# Fitting a minibinder to the helices of Utp12

An arginine stands out on this binding site, a long, positively charged side chain with methionine, isoleucine and leucine for neighbors. It belongs to our target, the small-subunit processome Utp12 domain-containing protein from Strongyloidea, shown here as what may be a single domain. Every structure and binding outcome below is computed from modeled complexes, and none is measured.

Target sequence: MASLRLNDTKLIQQTMESTELNQVALVVQALPINYAEKLLKWMADGQVVANSPHVHFYMIWLRHILNVHGMRLKGRTDVAILTGIQQIVAHHTQLISKLADQNKFALRYILAARKQKANRNVESMEC

Starting minibinder, 63 residues: MTKKEQLKIIIQMLKDVREAVAKLKDASEEEKRELIELLVDIAKGLLDAFGVEPDEEFKEVIN

That arginine is the target's Arg63. In the starting model, the binder's helix 2 lies across it and the nearby hydrophobic residues, while helix 1 runs along the target from Gln86 to Asp101. A short loop joins the two binder helices. A script chooses the edits, all in the binder, and each mutant is built on the best design so far and compared with it.

## Helix 2 and the surface beneath it

How does tyrosine in place of Leu38 rank against the starting design? Prediction: far below it. Leu38 rests against the target's Met59, Ile60 and Arg63, whereas the mutant yields no reliable model of the complex. A rigid ring with a polar tip is probably a poor fit for this spot.

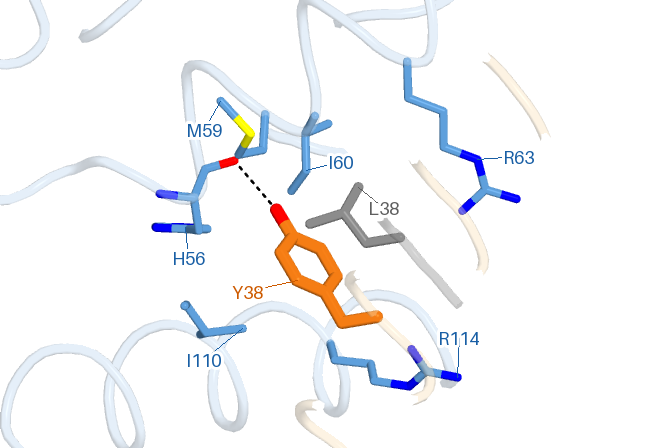
Tyrosine in place of Leu38 near target Met59, Ile60 and Arg63, with the old side chain gray, the new one orange and target residues blue. Only one of the repeated predictions is pictured each time, with dashes for its possible hydrogen bonds; a bond that most other predictions lack is treated as absent in the text.

Should we keep serine in place of Glu31, cut it, or call it indifferent? Prediction: indifferent, with binding about flat. In this design Glu31, on helix 2, has no consistent partner, and serine only brushes the target's Leu111. There seems little to lose or gain, and Glu31 stays.

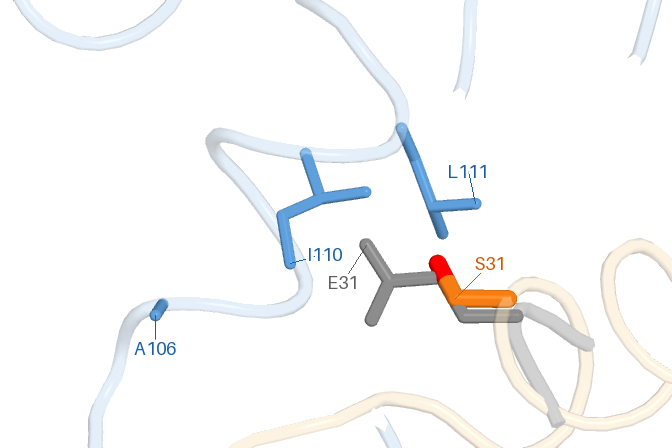
Serine in place of Glu31, with target Ala106, Ile110 and Leu111.

Does threonine in place of Gly45 affect binding? Prediction: it seems to, and binding weakens sharply. Glycine grazes the target's Leu66, while threonine presses against it and the binder shifts. Binder Gln6, Met13 and Glu31 pick up contacts, but Ile42, Leu46 and Asp48 lose target Val89, Gln86 and Met71, respectively. Having no side chain likely lets glycine bring helix 2 close to the target.

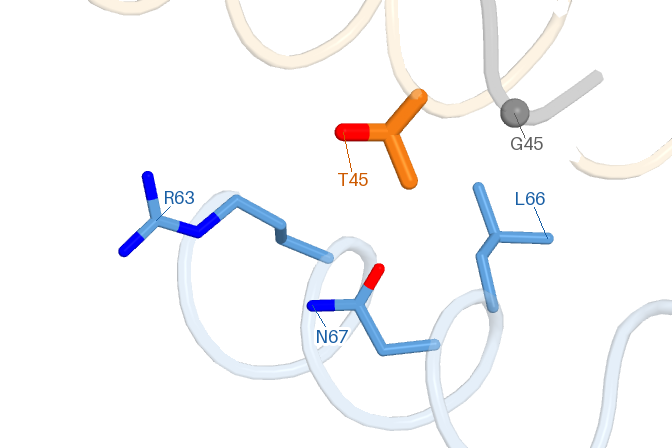
Threonine in place of Gly45, with target Arg63, Leu66 and Asn67.

Does tryptophan in place of Glu37 cost us anything? Prediction: no, binding holds about level. Glutamate just reaches the target's Arg63, and tryptophan makes no lasting contact. The ring apparently sits clear of the interface, and the edit is not carried forward.

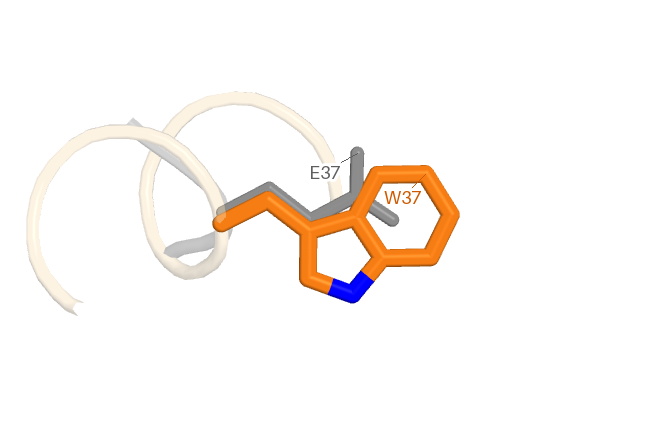
Tryptophan in place of Glu37, with no target residue near enough to draw.

Where does leucine in place of Phe50 rank against the best design so far? Prediction: roughly level. Either side chain lies against the target's Leu82, and elsewhere binder Leu24 gains target Leu107. A smaller hydrophobic group appears to do the same job, so Phe50 remains.

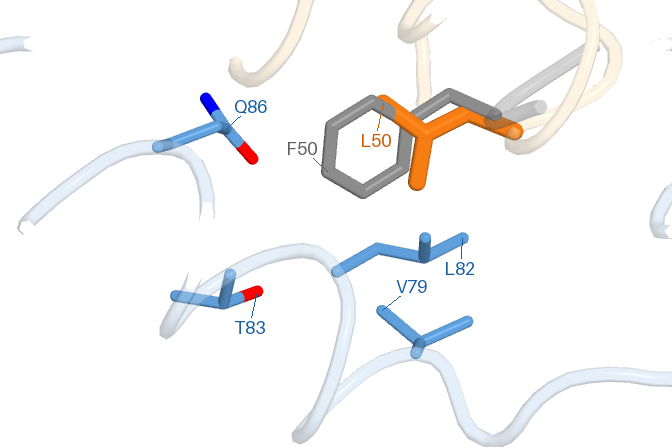
Leucine in place of Phe50, with target Val79, Leu82, Thr83 and Gln86.

What is the call on tryptophan in place of Leu38? Prediction: cut it, as binding worsens greatly. Tryptophan retains the target's Met59 and Arg63 but trades Ile60 for Ala113. Meanwhile binder Ala20 loses target Ile96, and binder Ile42 loses target Leu62. Together with the tyrosine mutant, this suggests that a large ring here spoils the surrounding fit.

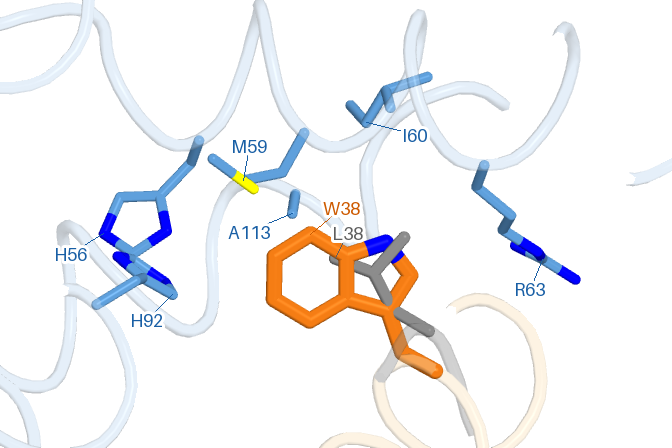
Tryptophan in place of Leu38, with target residues including Met59, Ile60, Arg63 and Ala113.

## The connecting loop and the middle of helix 2

Does lysine in place of Leu24 change how the binder binds? Prediction: it seems to weaken binding. Both residues at this loop position touch the target's Ala100. Target Ile96 switches from binder Ala20 to Val17, and binder Asp26 gains target Lys104. A positive charge may be unwelcome so near that lysine, on a patch where leucine offers a purely hydrophobic surface.

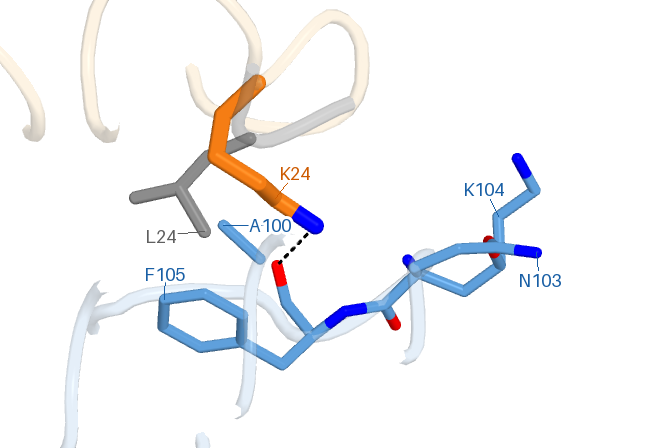
Lysine in place of Leu24, with target Ala100, Asn103, Lys104 and Phe105.

Is there a price for arginine in place of Asp41? Prediction: yes, a heavy loss of binding. Asp41 lies against the target's Arg63 and forms a salt bridge with it, while the mutant finds no trustworthy placement. Reversing the charge presumably turns that attraction into repulsion, with extra bulk besides.

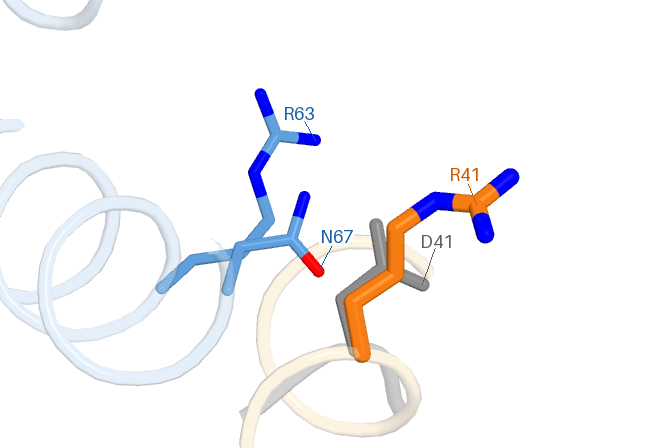
Arginine in place of Asp41, with target Arg63 and Asn67.

How does tyrosine in place of Ile42 compare with the best design so far? Prediction: it ranks far below. Ile42 nestles among the target's Met59, Leu62, Arg63 and Val89, and with tyrosine the binding arrangement becomes uncertain. So enclosed a position probably has no room for the ring and its hydroxyl.

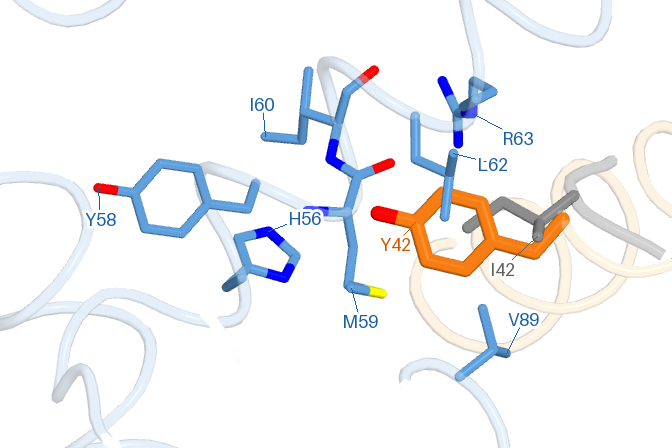
Tyrosine in place of Ile42, laid onto the earlier design's pose, with target residues including Met59, Leu62, Arg63 and Val89.

Keep or cut tryptophan in place of Leu24? Prediction: keep, because binding improves. Where leucine meets the target's Ala100, tryptophan reaches Leu107 and Leu111, although binder Leu46 loses target Gln86. The broad ring likely covers hydrophobic surface that leucine leaves open and that lysine suits poorly. This mutant becomes the best design so far, and Trp24 is carried forward.

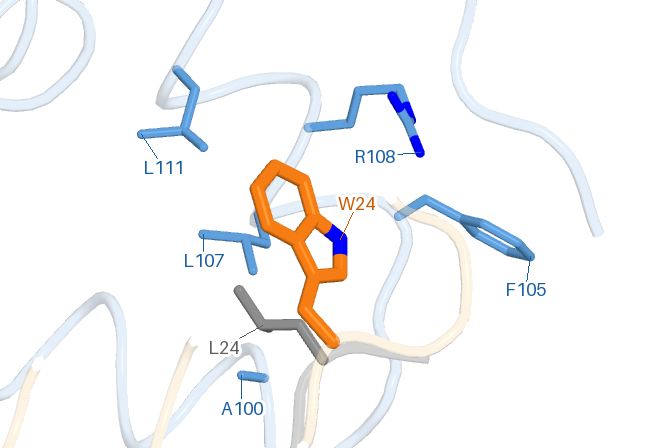
Tryptophan in place of Leu24, with target Ala100, Leu107, Arg108 and Leu111.

## Helix 1 and the rim of the interface

Does glutamine in place of Glu37 make a difference? Prediction: it seems to, with weaker binding. The faint contact with the target's Arg63 disappears, while binder Leu38 gains target Ile60. Losing the charge is a tempting explanation, but tryptophan also removed it with no predicted penalty. The contacts leave this result unexplained.

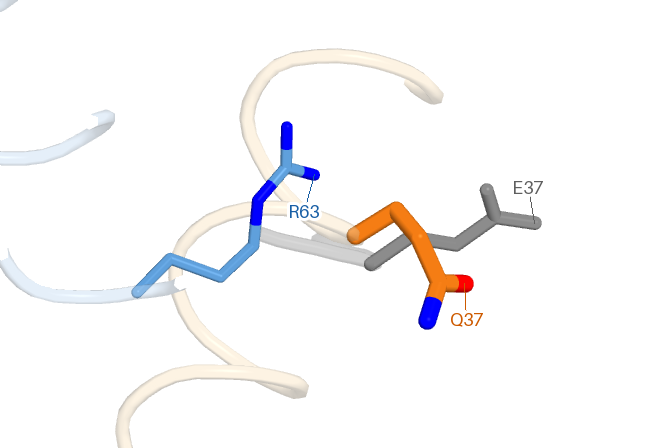
Glutamine in place of Glu37, with target Arg63.

Do we give up anything with leucine in place of Gln6? Prediction: yes, a great deal of binding. This helix 1 glutamine hydrogen-bonds to the target's Gln86 in the starting model, though it only skims it in the best design so far. Leucine has no stable contact. A polar side chain may suit this neighbor better, but so light a contact hardly explains the size of the drop.

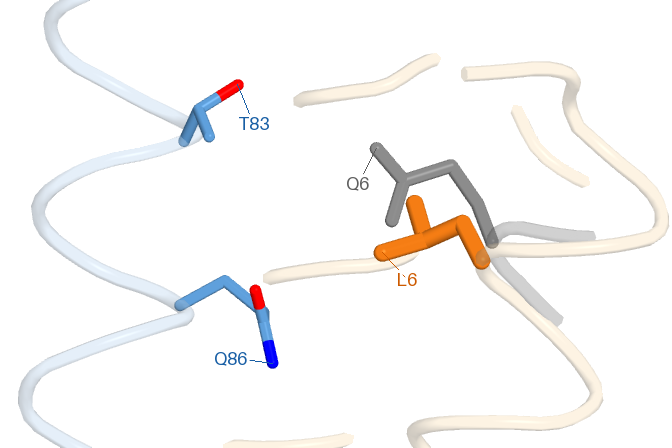
Leucine in place of Gln6, with target Thr83 and Gln86.

Where does methionine in place of Lys23 stand against the best design so far? Prediction: far below it. Lys23, on helix 1, forms a salt bridge with the target's Asp101. Methionine still touches that aspartate but has no charge to pair with it. Added contacts from binder Met13 to target Ala90 and binder Leu38 to target Ile60 apparently cannot compensate.

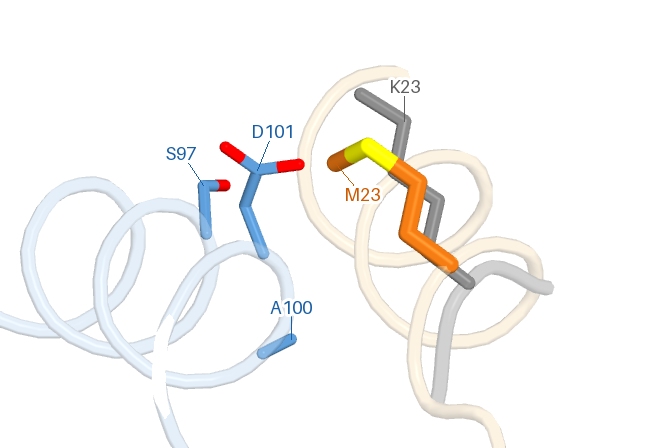
Methionine in place of Lys23, with target Ser97, Ala100 and Asp101.

What is the verdict on phenylalanine in place of Ala49? Prediction: cut, with much poorer binding. Alanine's methyl group, on helix 2, tucks against the target's Leu73 and Leu82, and the mutant gives no dependable bound structure. The space is probably too tight for a ring, however hydrophobic its lining.

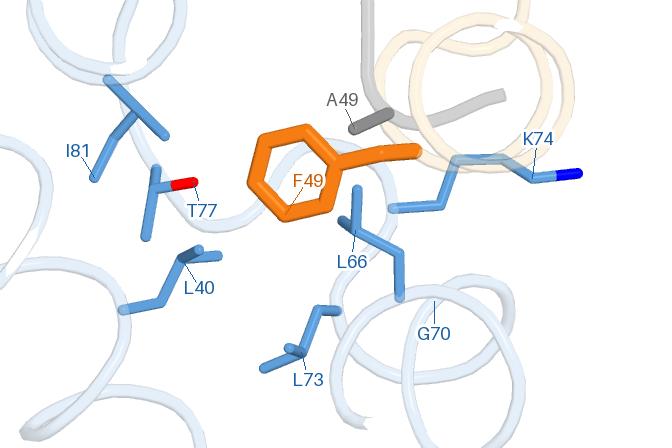
Phenylalanine in place of Ala49, with target residues including Leu66, Gly70, Leu73 and Ile81.

Does tryptophan in place of Glu31 matter for binding? Prediction: it seems to, and binding weakens. With Trp24 present, Glu31 forms a salt bridge to the target's Arg108. Tryptophan gives that up and merely brushes target Leu111, while binder Met13 gains target Ala90. The serine edit came when this bridge was absent, which may be why it was predicted to be neutral.

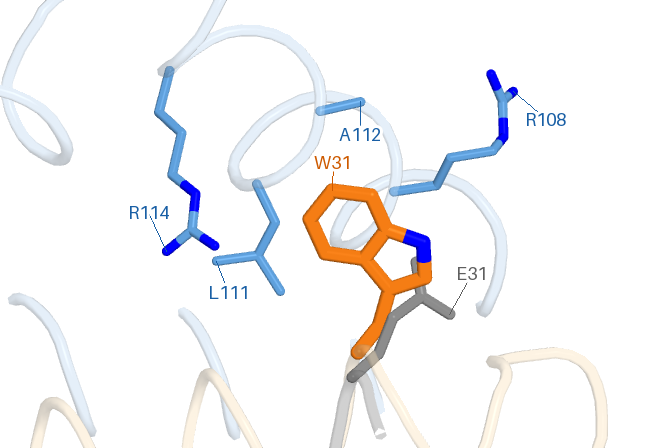
Tryptophan in place of Glu31, with target Arg108, Leu111, Ala112 and Arg114.

## The flanks of helix 2

Does asparagine in place of Leu39 cost any binding? Prediction: no, it gains binding. Leucine lightly touches the target's Val89, Thr93 and Ile96, and asparagine just as lightly touches Met59, Val89 and His92. A smaller polar group might sit more comfortably near the histidine, but no hydrogen bond appears and the contacts offer no clear cause. Asn39 joins Trp24 in the best design so far.

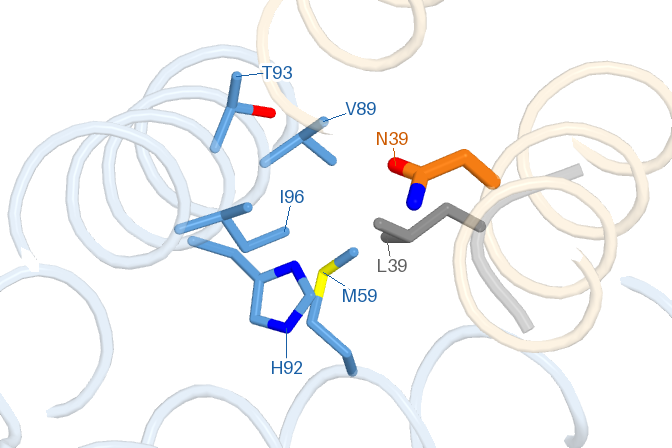
Asparagine in place of Leu39, with target Met59, Val89, His92, Thr93 and Ile96.

How does tyrosine in place of Phe50 rank against the best design so far? Prediction: about level. Phe50 now lies against the target's Thr77, Asp78, Ile81 and Leu82. Tyrosine loses Ile81 but hydrogen-bonds to the backbone of Asp78 and Leu82, and binder Leu38 gains target Ile60. The new bonds may simply offset the cost of taking a hydroxyl out of water. Phe50 stays.

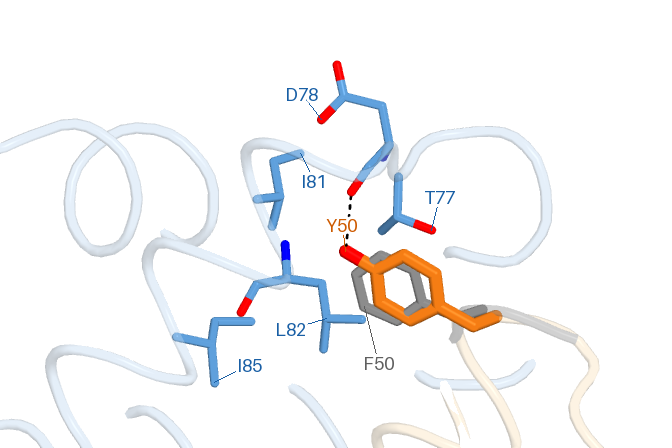
Tyrosine in place of Phe50, with target Thr77, Asp78, Ile81 and Leu82.

Is phenylalanine in place of Glu37 one to keep or cut? Prediction: indifferent, with binding essentially flat. Both side chains only graze the target's Arg63. As with tryptophan, the ring seems too peripheral to contribute, and Glu37 is retained.

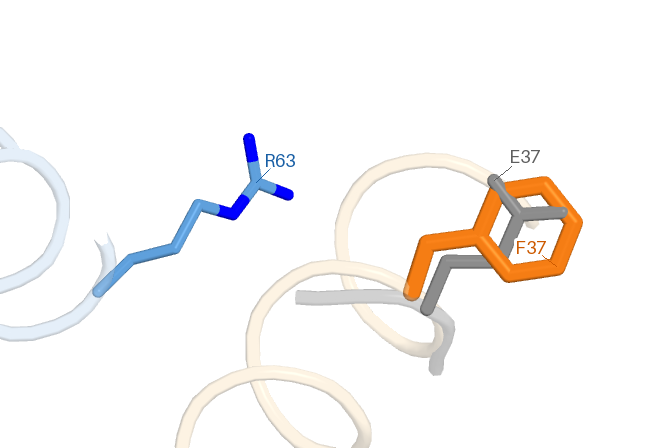
Phenylalanine in place of Glu37, with target Arg63.

## The whole interface

The best design overall carries two edits, tryptophan in place of Leu24 and asparagine in place of Leu39. It is predicted to bind far better than the starting design, and its interface is modeled with confidence.

Final sequence: MTKKEQLKIIIQMLKDVREAVAKWKDASEEEKRELIELNVDIAKGLLDAFGVEPDEEFKEVIN

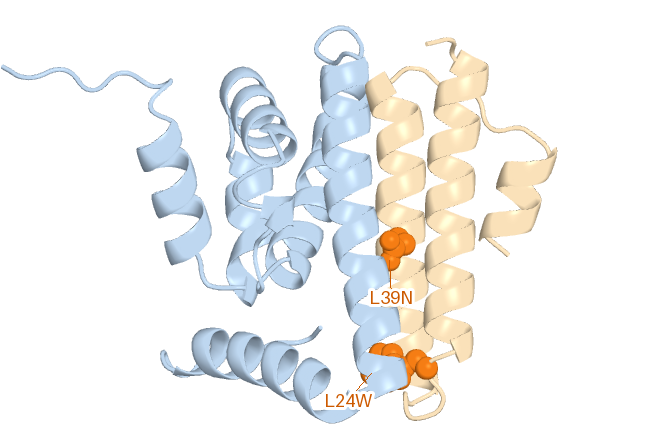
The final complex, with the target pale blue, the binder pale orange and the side chains that differ from the start as orange spheres.

## What this target wants

At the center, the predictions favor moderately sized aliphatic side chains: binder Leu38 and Ile42 against target Met59 and Arg63. Further along helix 2 they favor very small ones, Gly45 by target Leu66 and Ala49 by target Leu73. Binder Met13, Ala20, Leu35 and Leu46 add modeled packing, though none was edited.

Bulk is favored in the loop, where binder Trp24 lies on target Ala100 and Leu107 in the final model. The predictions also favor complementary charges: binder Asp41 with target Arg63, binder Lys23 with target Asp101 and, once Trp24 is present, binder Glu31 with target Arg108. They prefer the polar Gln6 and Asn39 to leucine at those binder positions, for less certain reasons. Binder position 50 accepts phenylalanine, leucine or tyrosine against target Leu82, and position 37 tolerates aromatic rings but fares worse with glutamine.

The computed results advise against rings at binder positions 38, 42 and 49, threonine at 45, lysine at 24, and edits that break those salt bridges.